A tryptophan sits in the middle of the binding site on this hydrolase from Gammaproteobacteria, on a helix that also carries several acidic side chains. Opposite it is a minibinder of 90 residues.

Target sequence: MNDSIEHIGTTRLLRIAPQGPALDANGLRDLVGDALGHQAEWIAIPVQRLSPDFFELRSGMAGQWLQMLVNYRLRFAVLGDVSGYRAQSESLDAWITECNRGRDGCFVADWDALQTRLSASAS

Starting binder: SLPDKLLKRGGGISLEDLDAMAEEVPEFSSREEVEKYAELLEKRFGGSRPYSEIIRKMMEQVKKSKSVKEAKDVVEEIIYALRNRRAELR

Modelled complex:
């Protein structure tokens, strides 16, 4: 599977392929440029494509990327099982819960769960 | 000062303020002092999206802690979580 442009209703998303190296801060910045170049509104990333540093809050990687997305009116979805990360850090668990309650992005189990979530938000 | 910044309402805390908070968590001589500091954070951030769950967890974990060090570590981790959420500005 390659990276692709997908649609959920009228929402245009850049969907990142699960195969490939873990993305560091530079890789995440490059995805912003790719999304803008394809006029996507969302970037959907499989969890295995994220560096473990993304989930280390003291690294600041997630927050810096989230700030960039907000500045460009983009949103993110992380696809996959994050329960291991959440179980190992109460602060990260709370941070993920806050993301899922907001509108800047979400952590969901898979693409089907993202489709359900975005369809519910559109109503 | 940092306590003064914690007491202010209405405005967002700057990136520099959050960085300073992470570097300058006070030395505490008792768990009561950590609890008072946590209450200041709760007062400042606890009623605000997008921080309310992060602050709720902080208060829960400080109460569970058994030492000044454990309580301080909880507060430090929560400040890092706040630092990663500050991007949602309105």

All structures and outcomes here are computed predictions, and none has been tested in the laboratory.

The starting binder meets that tryptophan, Trp95, with two helices. Its helix 4 lies along the target's Glu90, Ala94 and Glu98, while its helix 5 reaches from the target's Leu57 and Arg58 across to Val70 and Asp104. Each trial makes replacements in the binder and is compared with the running best, which at first is the starting design.

Q: What do Ile54→Leu and Glu88→Lys do together?

A: The modelled interface deteriorates sharply. Ile54, on helix 4, rests against the target's Ala94, Trp95 and Glu98, while Glu88, on helix 5, lies near the target's like-charged Asp104. Lysine looks a sensible partner for aspartate, but the variant cannot be placed reliably, and neither replacement can be singled out.

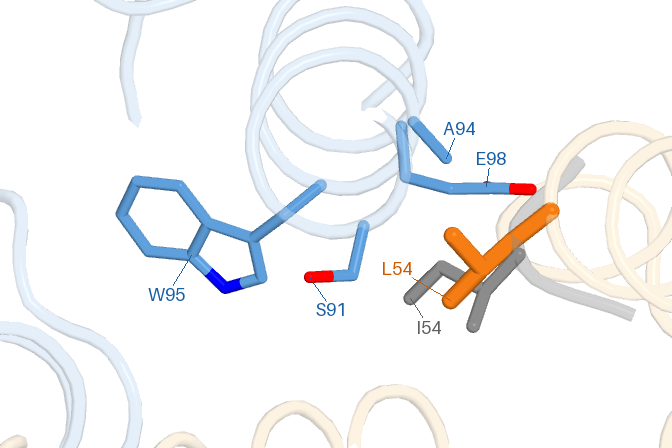
Ile54→Leu laid onto the earlier pose, with the old side chain gray, the new one orange, and target Ser91, Ala94, Trp95 and Glu98 blue. Each close-up shows one of several predicted models, with close polar atoms joined by dashes; the text follows the consensus of the predictions, so the two can differ.

Q: How does Glu53→Lys fare with Glu88→Asp?

A: Predicted affinity is far lower. Glu53, on helix 4, forms a salt bridge with the target's Arg101, which lysine would be expected to repel, and aspartate keeps a negative charge at position 88. No dependable pose emerges to confirm either concern.

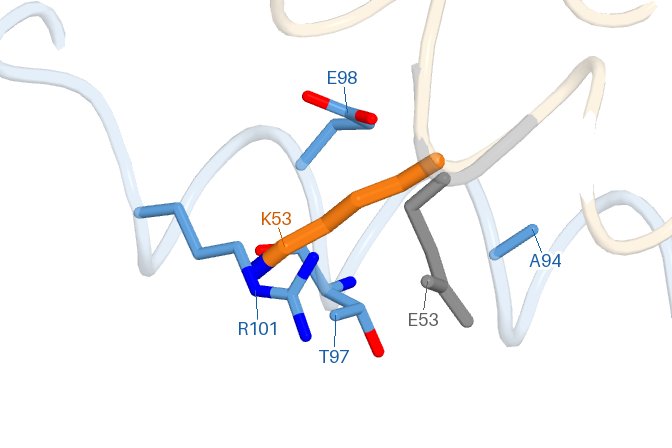
Glu53→Lys overlaid on the earlier pose beside target Ala94, Thr97, Glu98 and Arg101.

Q: What about Ile54→Val alone?

A: The design is predicted to bind much worse, and its position becomes uncertain. Valine is only one carbon smaller than isoleucine, which suggests that the fit against the target's Ala94 and Trp95 is exacting.

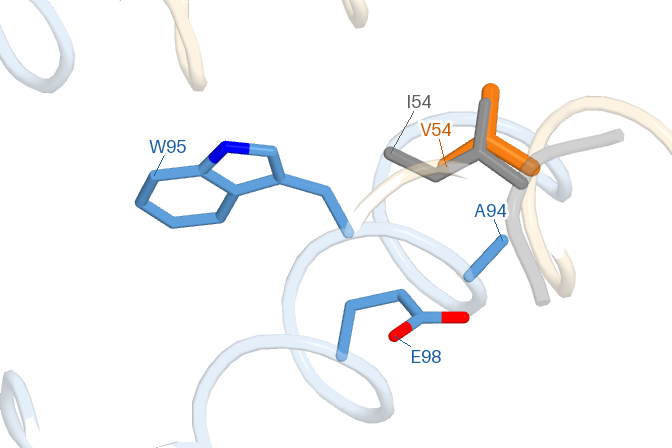
Ile54→Val with target Ala94, Trp95 and Glu98.

Q: What follows from Glu53→Pro and Tyr80→Val?

A: The modelled interaction gets much weaker, with no trustworthy pose. Glu53 hydrogen bonds through its backbone to the target's Glu98, and proline lacks a backbone amide hydrogen. On helix 5, valine offers less surface than Tyr80 lays against the target's Leu57 and Arg58. Either loss could matter.

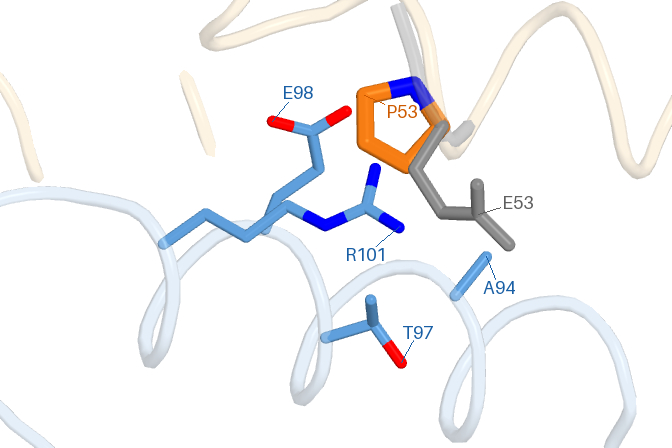
Glu53→Pro superimposed on the earlier pose near target Ala94, Thr97, Glu98 and Arg101.

Q: And Tyr51→Phe with Glu53→Val?

A: This pair is predicted to bind far worse. Tyr51, on helix 4, only grazes the target's Glu98, whereas valine at 53 cannot keep the salt bridge to the target's Arg101. That makes valine a plausible cause, though the pairing and the uncertain pose leave it unproven.

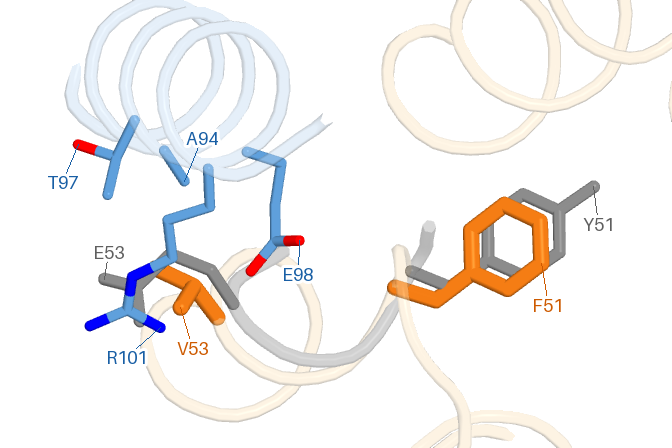
Glu53→Val and Tyr51→Phe with target Ala94, Thr97, Glu98 and Arg101.

Q: What does Ile78→Ser do on helix 5?

A: The modelled interface improves greatly, and this variant becomes the running best. Isoleucine presses against the target's Ser91, which serine hardly reaches. Elsewhere, binder Glu88 gains a hydrogen bond to target Trp95 and contact with Leu66, and binder Leu15 meets target Gln67, although binder Asn84 loses contacts with target Leu57 and Gly63. A small polar side chain may suit this polar neighbour and let the helix settle differently.

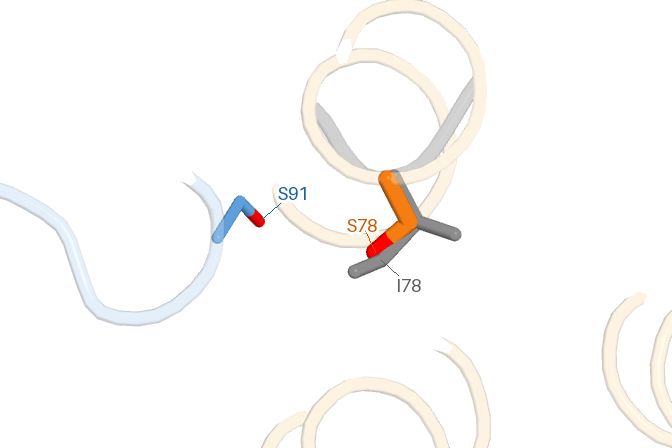
Ile78→Ser next to target Ser91.

Q: With Ser78 carried forward, what does Met21→Leu change?

A: Predicted affinity falls steeply, and the binder has no reliable placement. Met21 sits on helix 2 without any steady target contact, so the contacts do not explain this result.

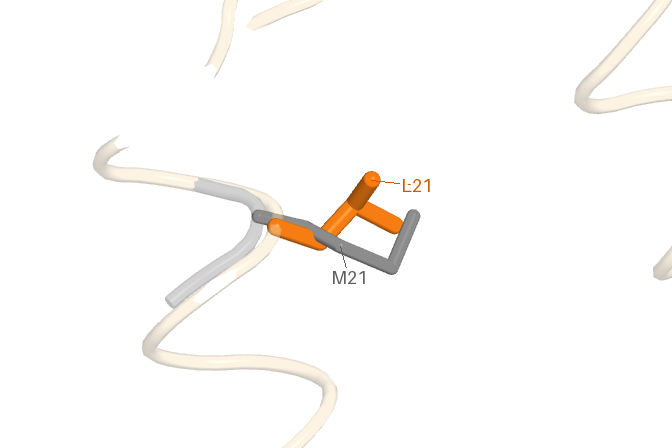
Met21→Leu laid onto the earlier pose, with no target residue close enough to draw.

Q: How does Ala81→Ser turn out?

A: The modelled interaction is much weaker. Ala81, on helix 5, tucks against the target's Ser91. An added hydroxyl may be costly to bury there, or serine may loosen the helix, but the variant's pose is too uncertain to tell.

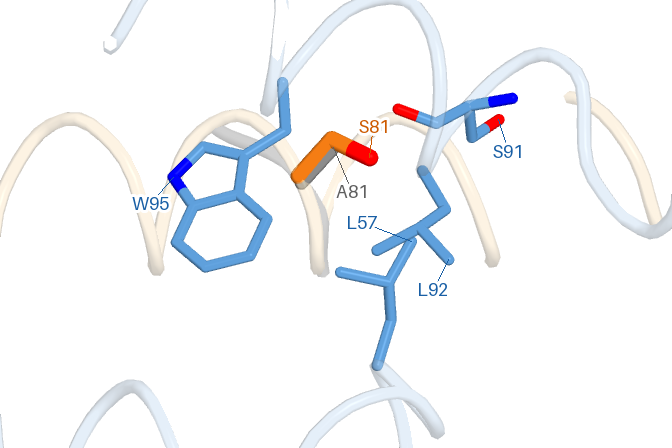
Ala81→Ser overlaid on the earlier pose among target Leu57, Ser91, Leu92 and Trp95.

Q: What comes of Ser52→Tyr plus Glu88→Arg?

A: The modelled interface deteriorates badly, leaving no credible pose. In the running best, Ser52 on helix 4 makes a backbone hydrogen bond to the target's Glu98, and Glu88 touches the target's Leu66 and Cys99 while hydrogen bonding to Trp95. Both new side chains are larger and might crowd these contacts.

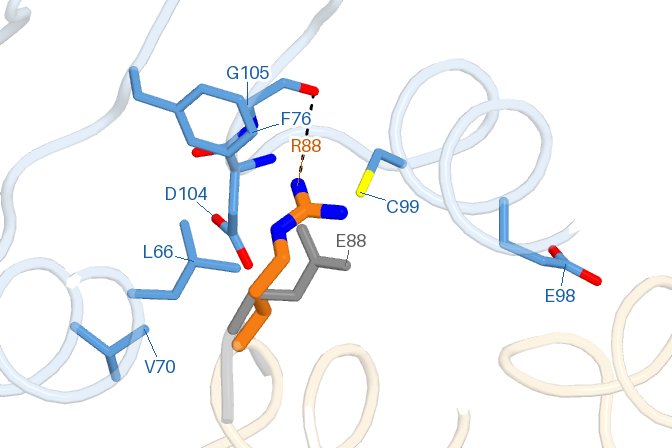
Glu88→Arg with target residues including Leu66, Val70, Cys99 and Asp104.

Q: Where do Ile54→Asn and Tyr80→Asp lead?

A: They give far lower predicted affinity and an unsettled pose. Ile54 covers the target's Ala94 and Trp95, and Tyr80 covers its Leu57 and Arg58. Short, strongly polar side chains are probably poor substitutes for this hydrophobic packing.

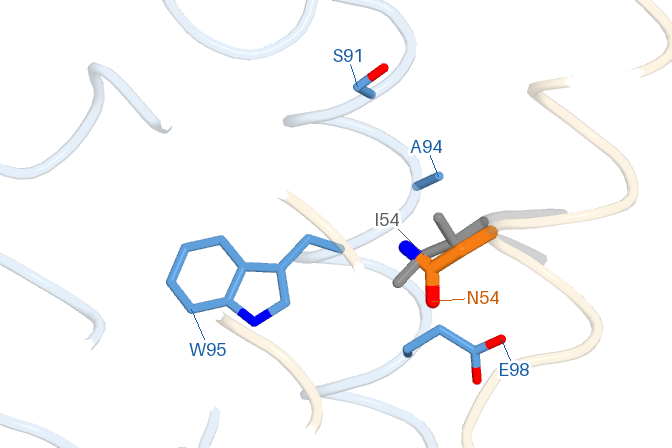
Ile54→Asn superimposed on the earlier pose beside target Ser91, Ala94, Trp95 and Glu98.

Q: What is the effect of Ser78→Gln with Arg90→Ile?

A: The design is predicted to bind much worse and cannot be positioned with confidence. Glutamine would restore bulk beside the target's Ser91. Isoleucine removes a positive charge from the binder's terminal loop, near the target's Arg73, but may also give up arginine's contact with that residue. Their effects cannot be separated.

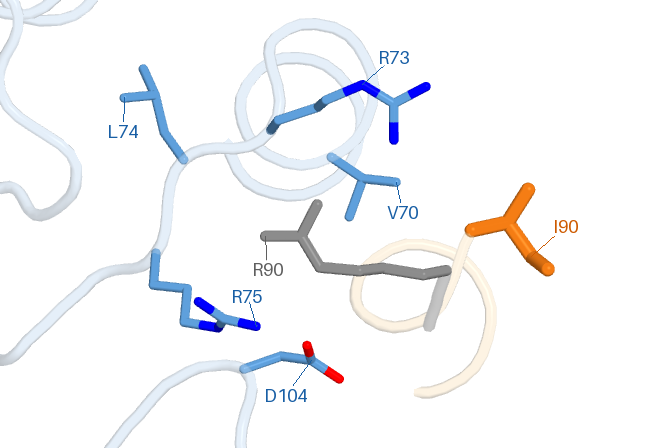
Arg90→Ile laid onto the earlier pose near target Val70, Arg73, Leu74, Arg75 and Asp104.

Q: How about Glu77→Lys and Ala87→Leu, both on helix 5?

A: The modelled interaction weakens greatly. Glu77 lies near the target's Glu56 and forms a salt bridge with its Arg58, so reversing the charge could trade one repulsion for another. Ala87 sits against the target's Gly63, where leucine may not fit. Without a dependable pose, both remain guesses.

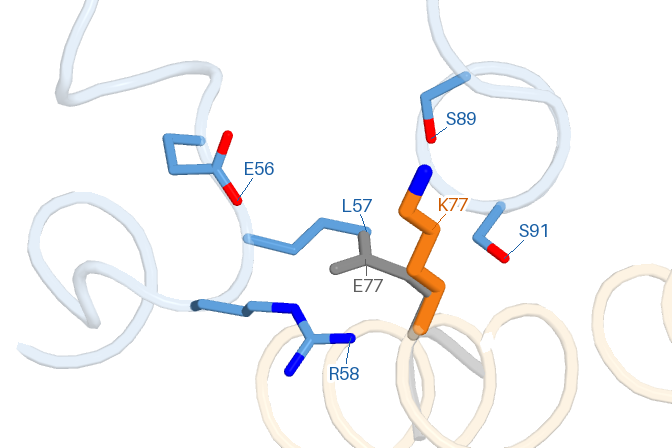
Glu77→Lys overlaid on the earlier pose with target Glu56, Leu57, Arg58, Ser89 and Ser91.

Q: What happens with Leu89→Ser in the terminal loop?

A: Predicted affinity is much lower, and no clear pose forms. Leu89 only brushes the target's Val70 and Asp104, too little to account for so large a loss.

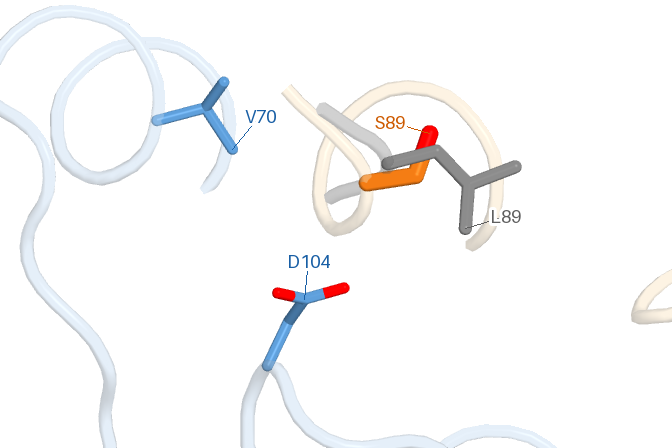
Leu89→Ser superimposed on the earlier pose near target Val70 and Asp104.

Q: And Leu89→Glu?

A: The modelled interface again deteriorates severely, with the binder's placement in doubt. Repulsion from the target's Asp104 would not explain the serine result, so losing leucine's hydrophobic character is the more plausible common cause.

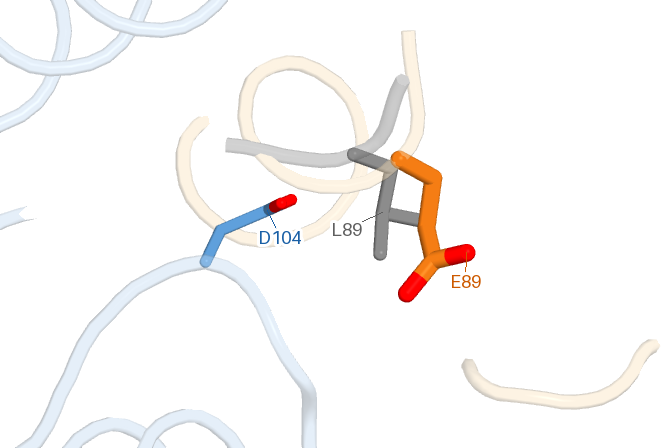
Leu89→Glu beside target Asp104.

Q: What do Arg85→Met and Glu88→Met do on helix 5?

A: The modelled interaction gets stronger, and both enter the running best. Met85 keeps arginine's contacts with the target's Trp95 and Glu98. Met88 gives up the hydrogen bond to target Trp95, still touches Leu66 and Cys99, and adds Asp104. Binder Asn84 regains its contacts with target Leu57 and Gly63, while binder Glu76 and Glu77 lose salt bridges to target Arg58. Flexible, uncharged side chains may suit this partly hydrophobic patch, though neither earns the credit alone.

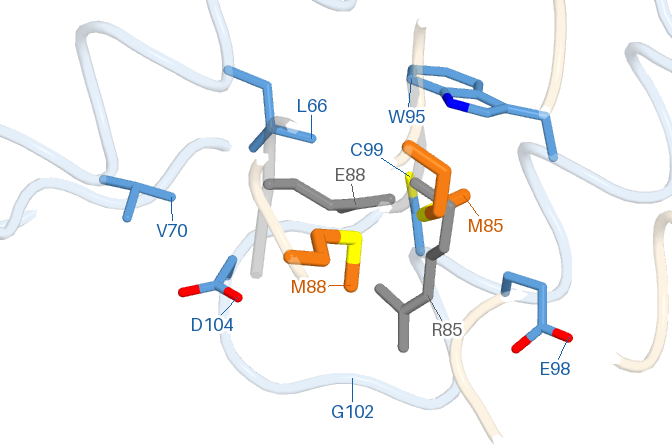
Glu88→Met and Arg85→Met with target residues including Leu66, Trp95, Glu98, Cys99 and Asp104.

Q: How does Lys57→Tyr fare on helix 4?

A: It is predicted to bind worse. Lysine lies against the target's Ala94, whereas tyrosine shifts to its Glu90 and Ser91. The ring may not make up for that lost contact, or for removing a positive charge beside an acidic helix.

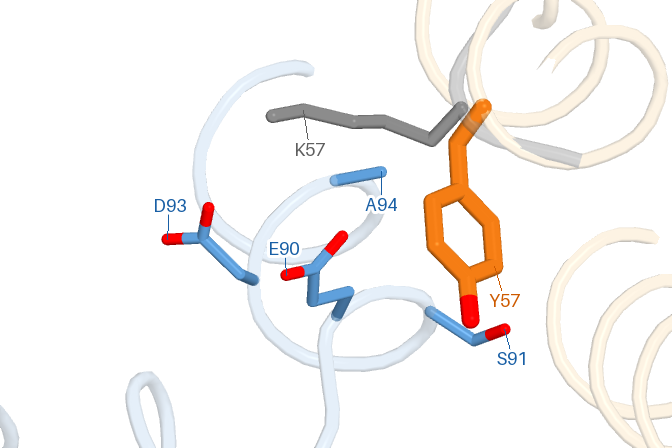
Lys57→Tyr facing target Glu90, Ser91, Asp93 and Ala94.

Q: What does Met85→Leu bring?

A: Predicted affinity is lower. Leucine touches the same target residues, Trp95 and Glu98, but binder Ser52 loses its hydrogen bonds to target Glu98, and binder Glu53 loses contact with target Thr97. The branched side chain may disturb the seating of helix 4, even though binder Glu76 recovers its salt bridge to target Arg58.

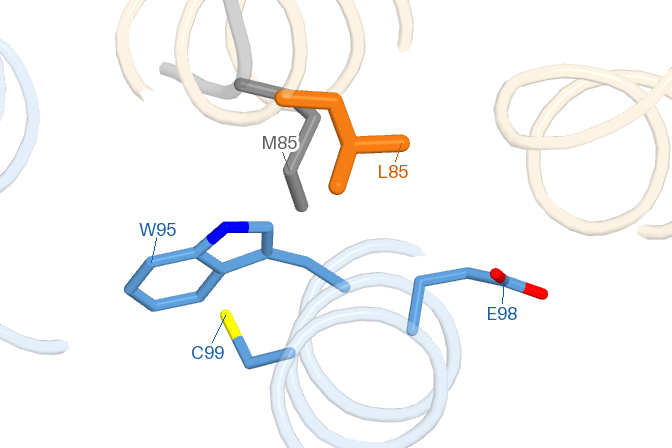
Met85→Leu against target Trp95, Glu98 and Cys99.

Q: What results from Met21→Leu together with Met88→Tyr?

A: The modelled interface improves, and both are carried forward. Tyr88 hydrogen bonds to the target's Asp104, giving up methionine's contacts with Leu66 and Cys99. Binder Arg86 and Ala87 gain contacts with target Gln64 and Val70 respectively, while binder Arg90 loses a salt bridge to target Asp104. Leu21 makes no steady target contact and fares badly alone in an earlier design, so tyrosine is the likelier contributor, but it is not tested separately.

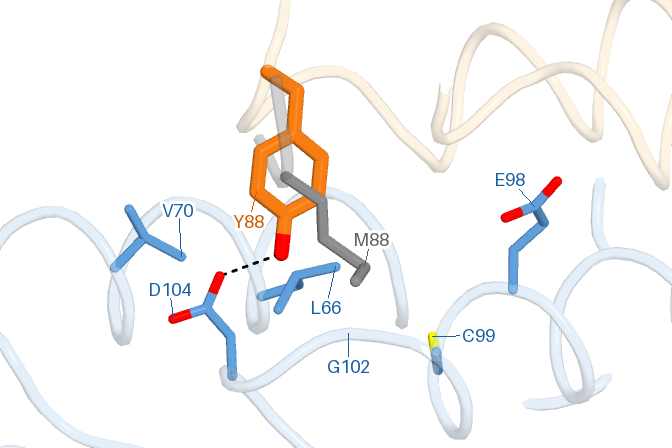
Met88→Tyr among target Leu66, Val70, Glu98, Cys99, Gly102 and Asp104.

Q: What about Pro50→Arg with Glu77→Asp?

A: The modelled interaction gets weaker. Arg50, in a binder loop, exchanges proline's contact with target Glu98 for a salt bridge to Asp104, and Asp77 pairs with target Arg58 where Glu77 sits near the like-charged Glu56. However, binder Ser52 loses a hydrogen bond to target Glu98, and binder Arg86 loses contact with target Gln64 and its hydrogen bond to Gln67. Those losses may outweigh the new charge pairs.

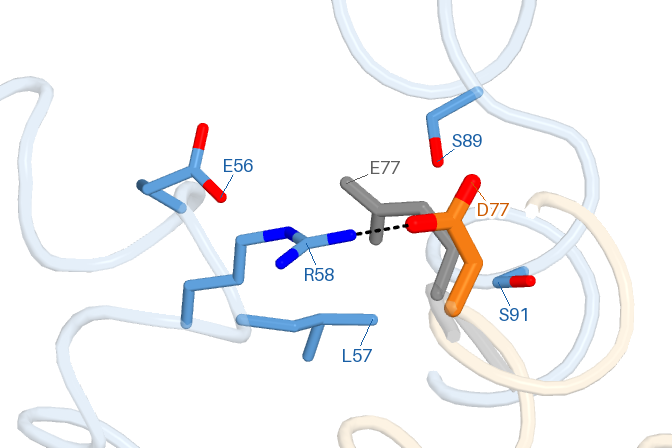
Glu77→Asp with target Glu56, Leu57, Arg58, Ser89 and Ser91.

The best design overall carries Met21→Leu, Ile78→Ser, Arg85→Met and Glu88→Tyr. It is predicted to bind far better than the start, and its interface is modelled with confidence.

Final binder: SLPDKLLKRGGGISLEDLDALAEEVPEFSSREEVEKYAELLEKRFGGSRPYSEIIRKMMEQVKKSKSVKEAKDVVEESIYALRNMRAYLR

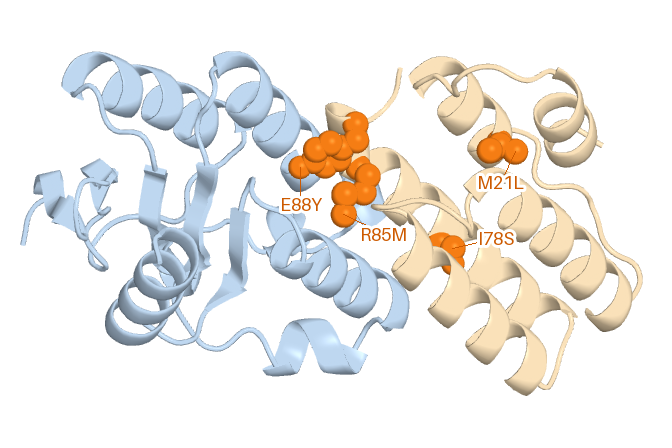
The whole final complex, with the target pale blue, the binder pale orange, and side chains that differ from the start as orange spheres.

The predictions favor a binder that surrounds the target's Trp95 with closely fitted side chains and places polar partners farther out. At binder position 54 that means isoleucine, for which even valine is a poor substitute, and at 85 methionine does better than leucine. On helix 4, Ser52 and Glu53 hydrogen bond to target Glu98, while Glu53 and Lys57 form salt bridges with target Arg101 and Glu90 respectively.

On helix 5, the clearest preference is for a small serine at 78, opposite target Ser91, with alanine kept at 81. The favored design also lays Tyr80 over target Leu57 and Arg58, uses Asn84 to hydrogen bond to the target's backbone, and brings Arg86 and Ala87 against target Gln67. At 88 it offers target Asp104 an uncharged hydrogen bond donor, though the evidence comes only from paired replacements.

The predictions argue against bulk at binder position 78, polar replacements at 81 or 89 and, less certainly, giving up Glu53 or Tyr80. They also suggest that extra salt bridges are a poor bargain when the hydrogen bonding between binder Ser52 and target Glu98 suffers.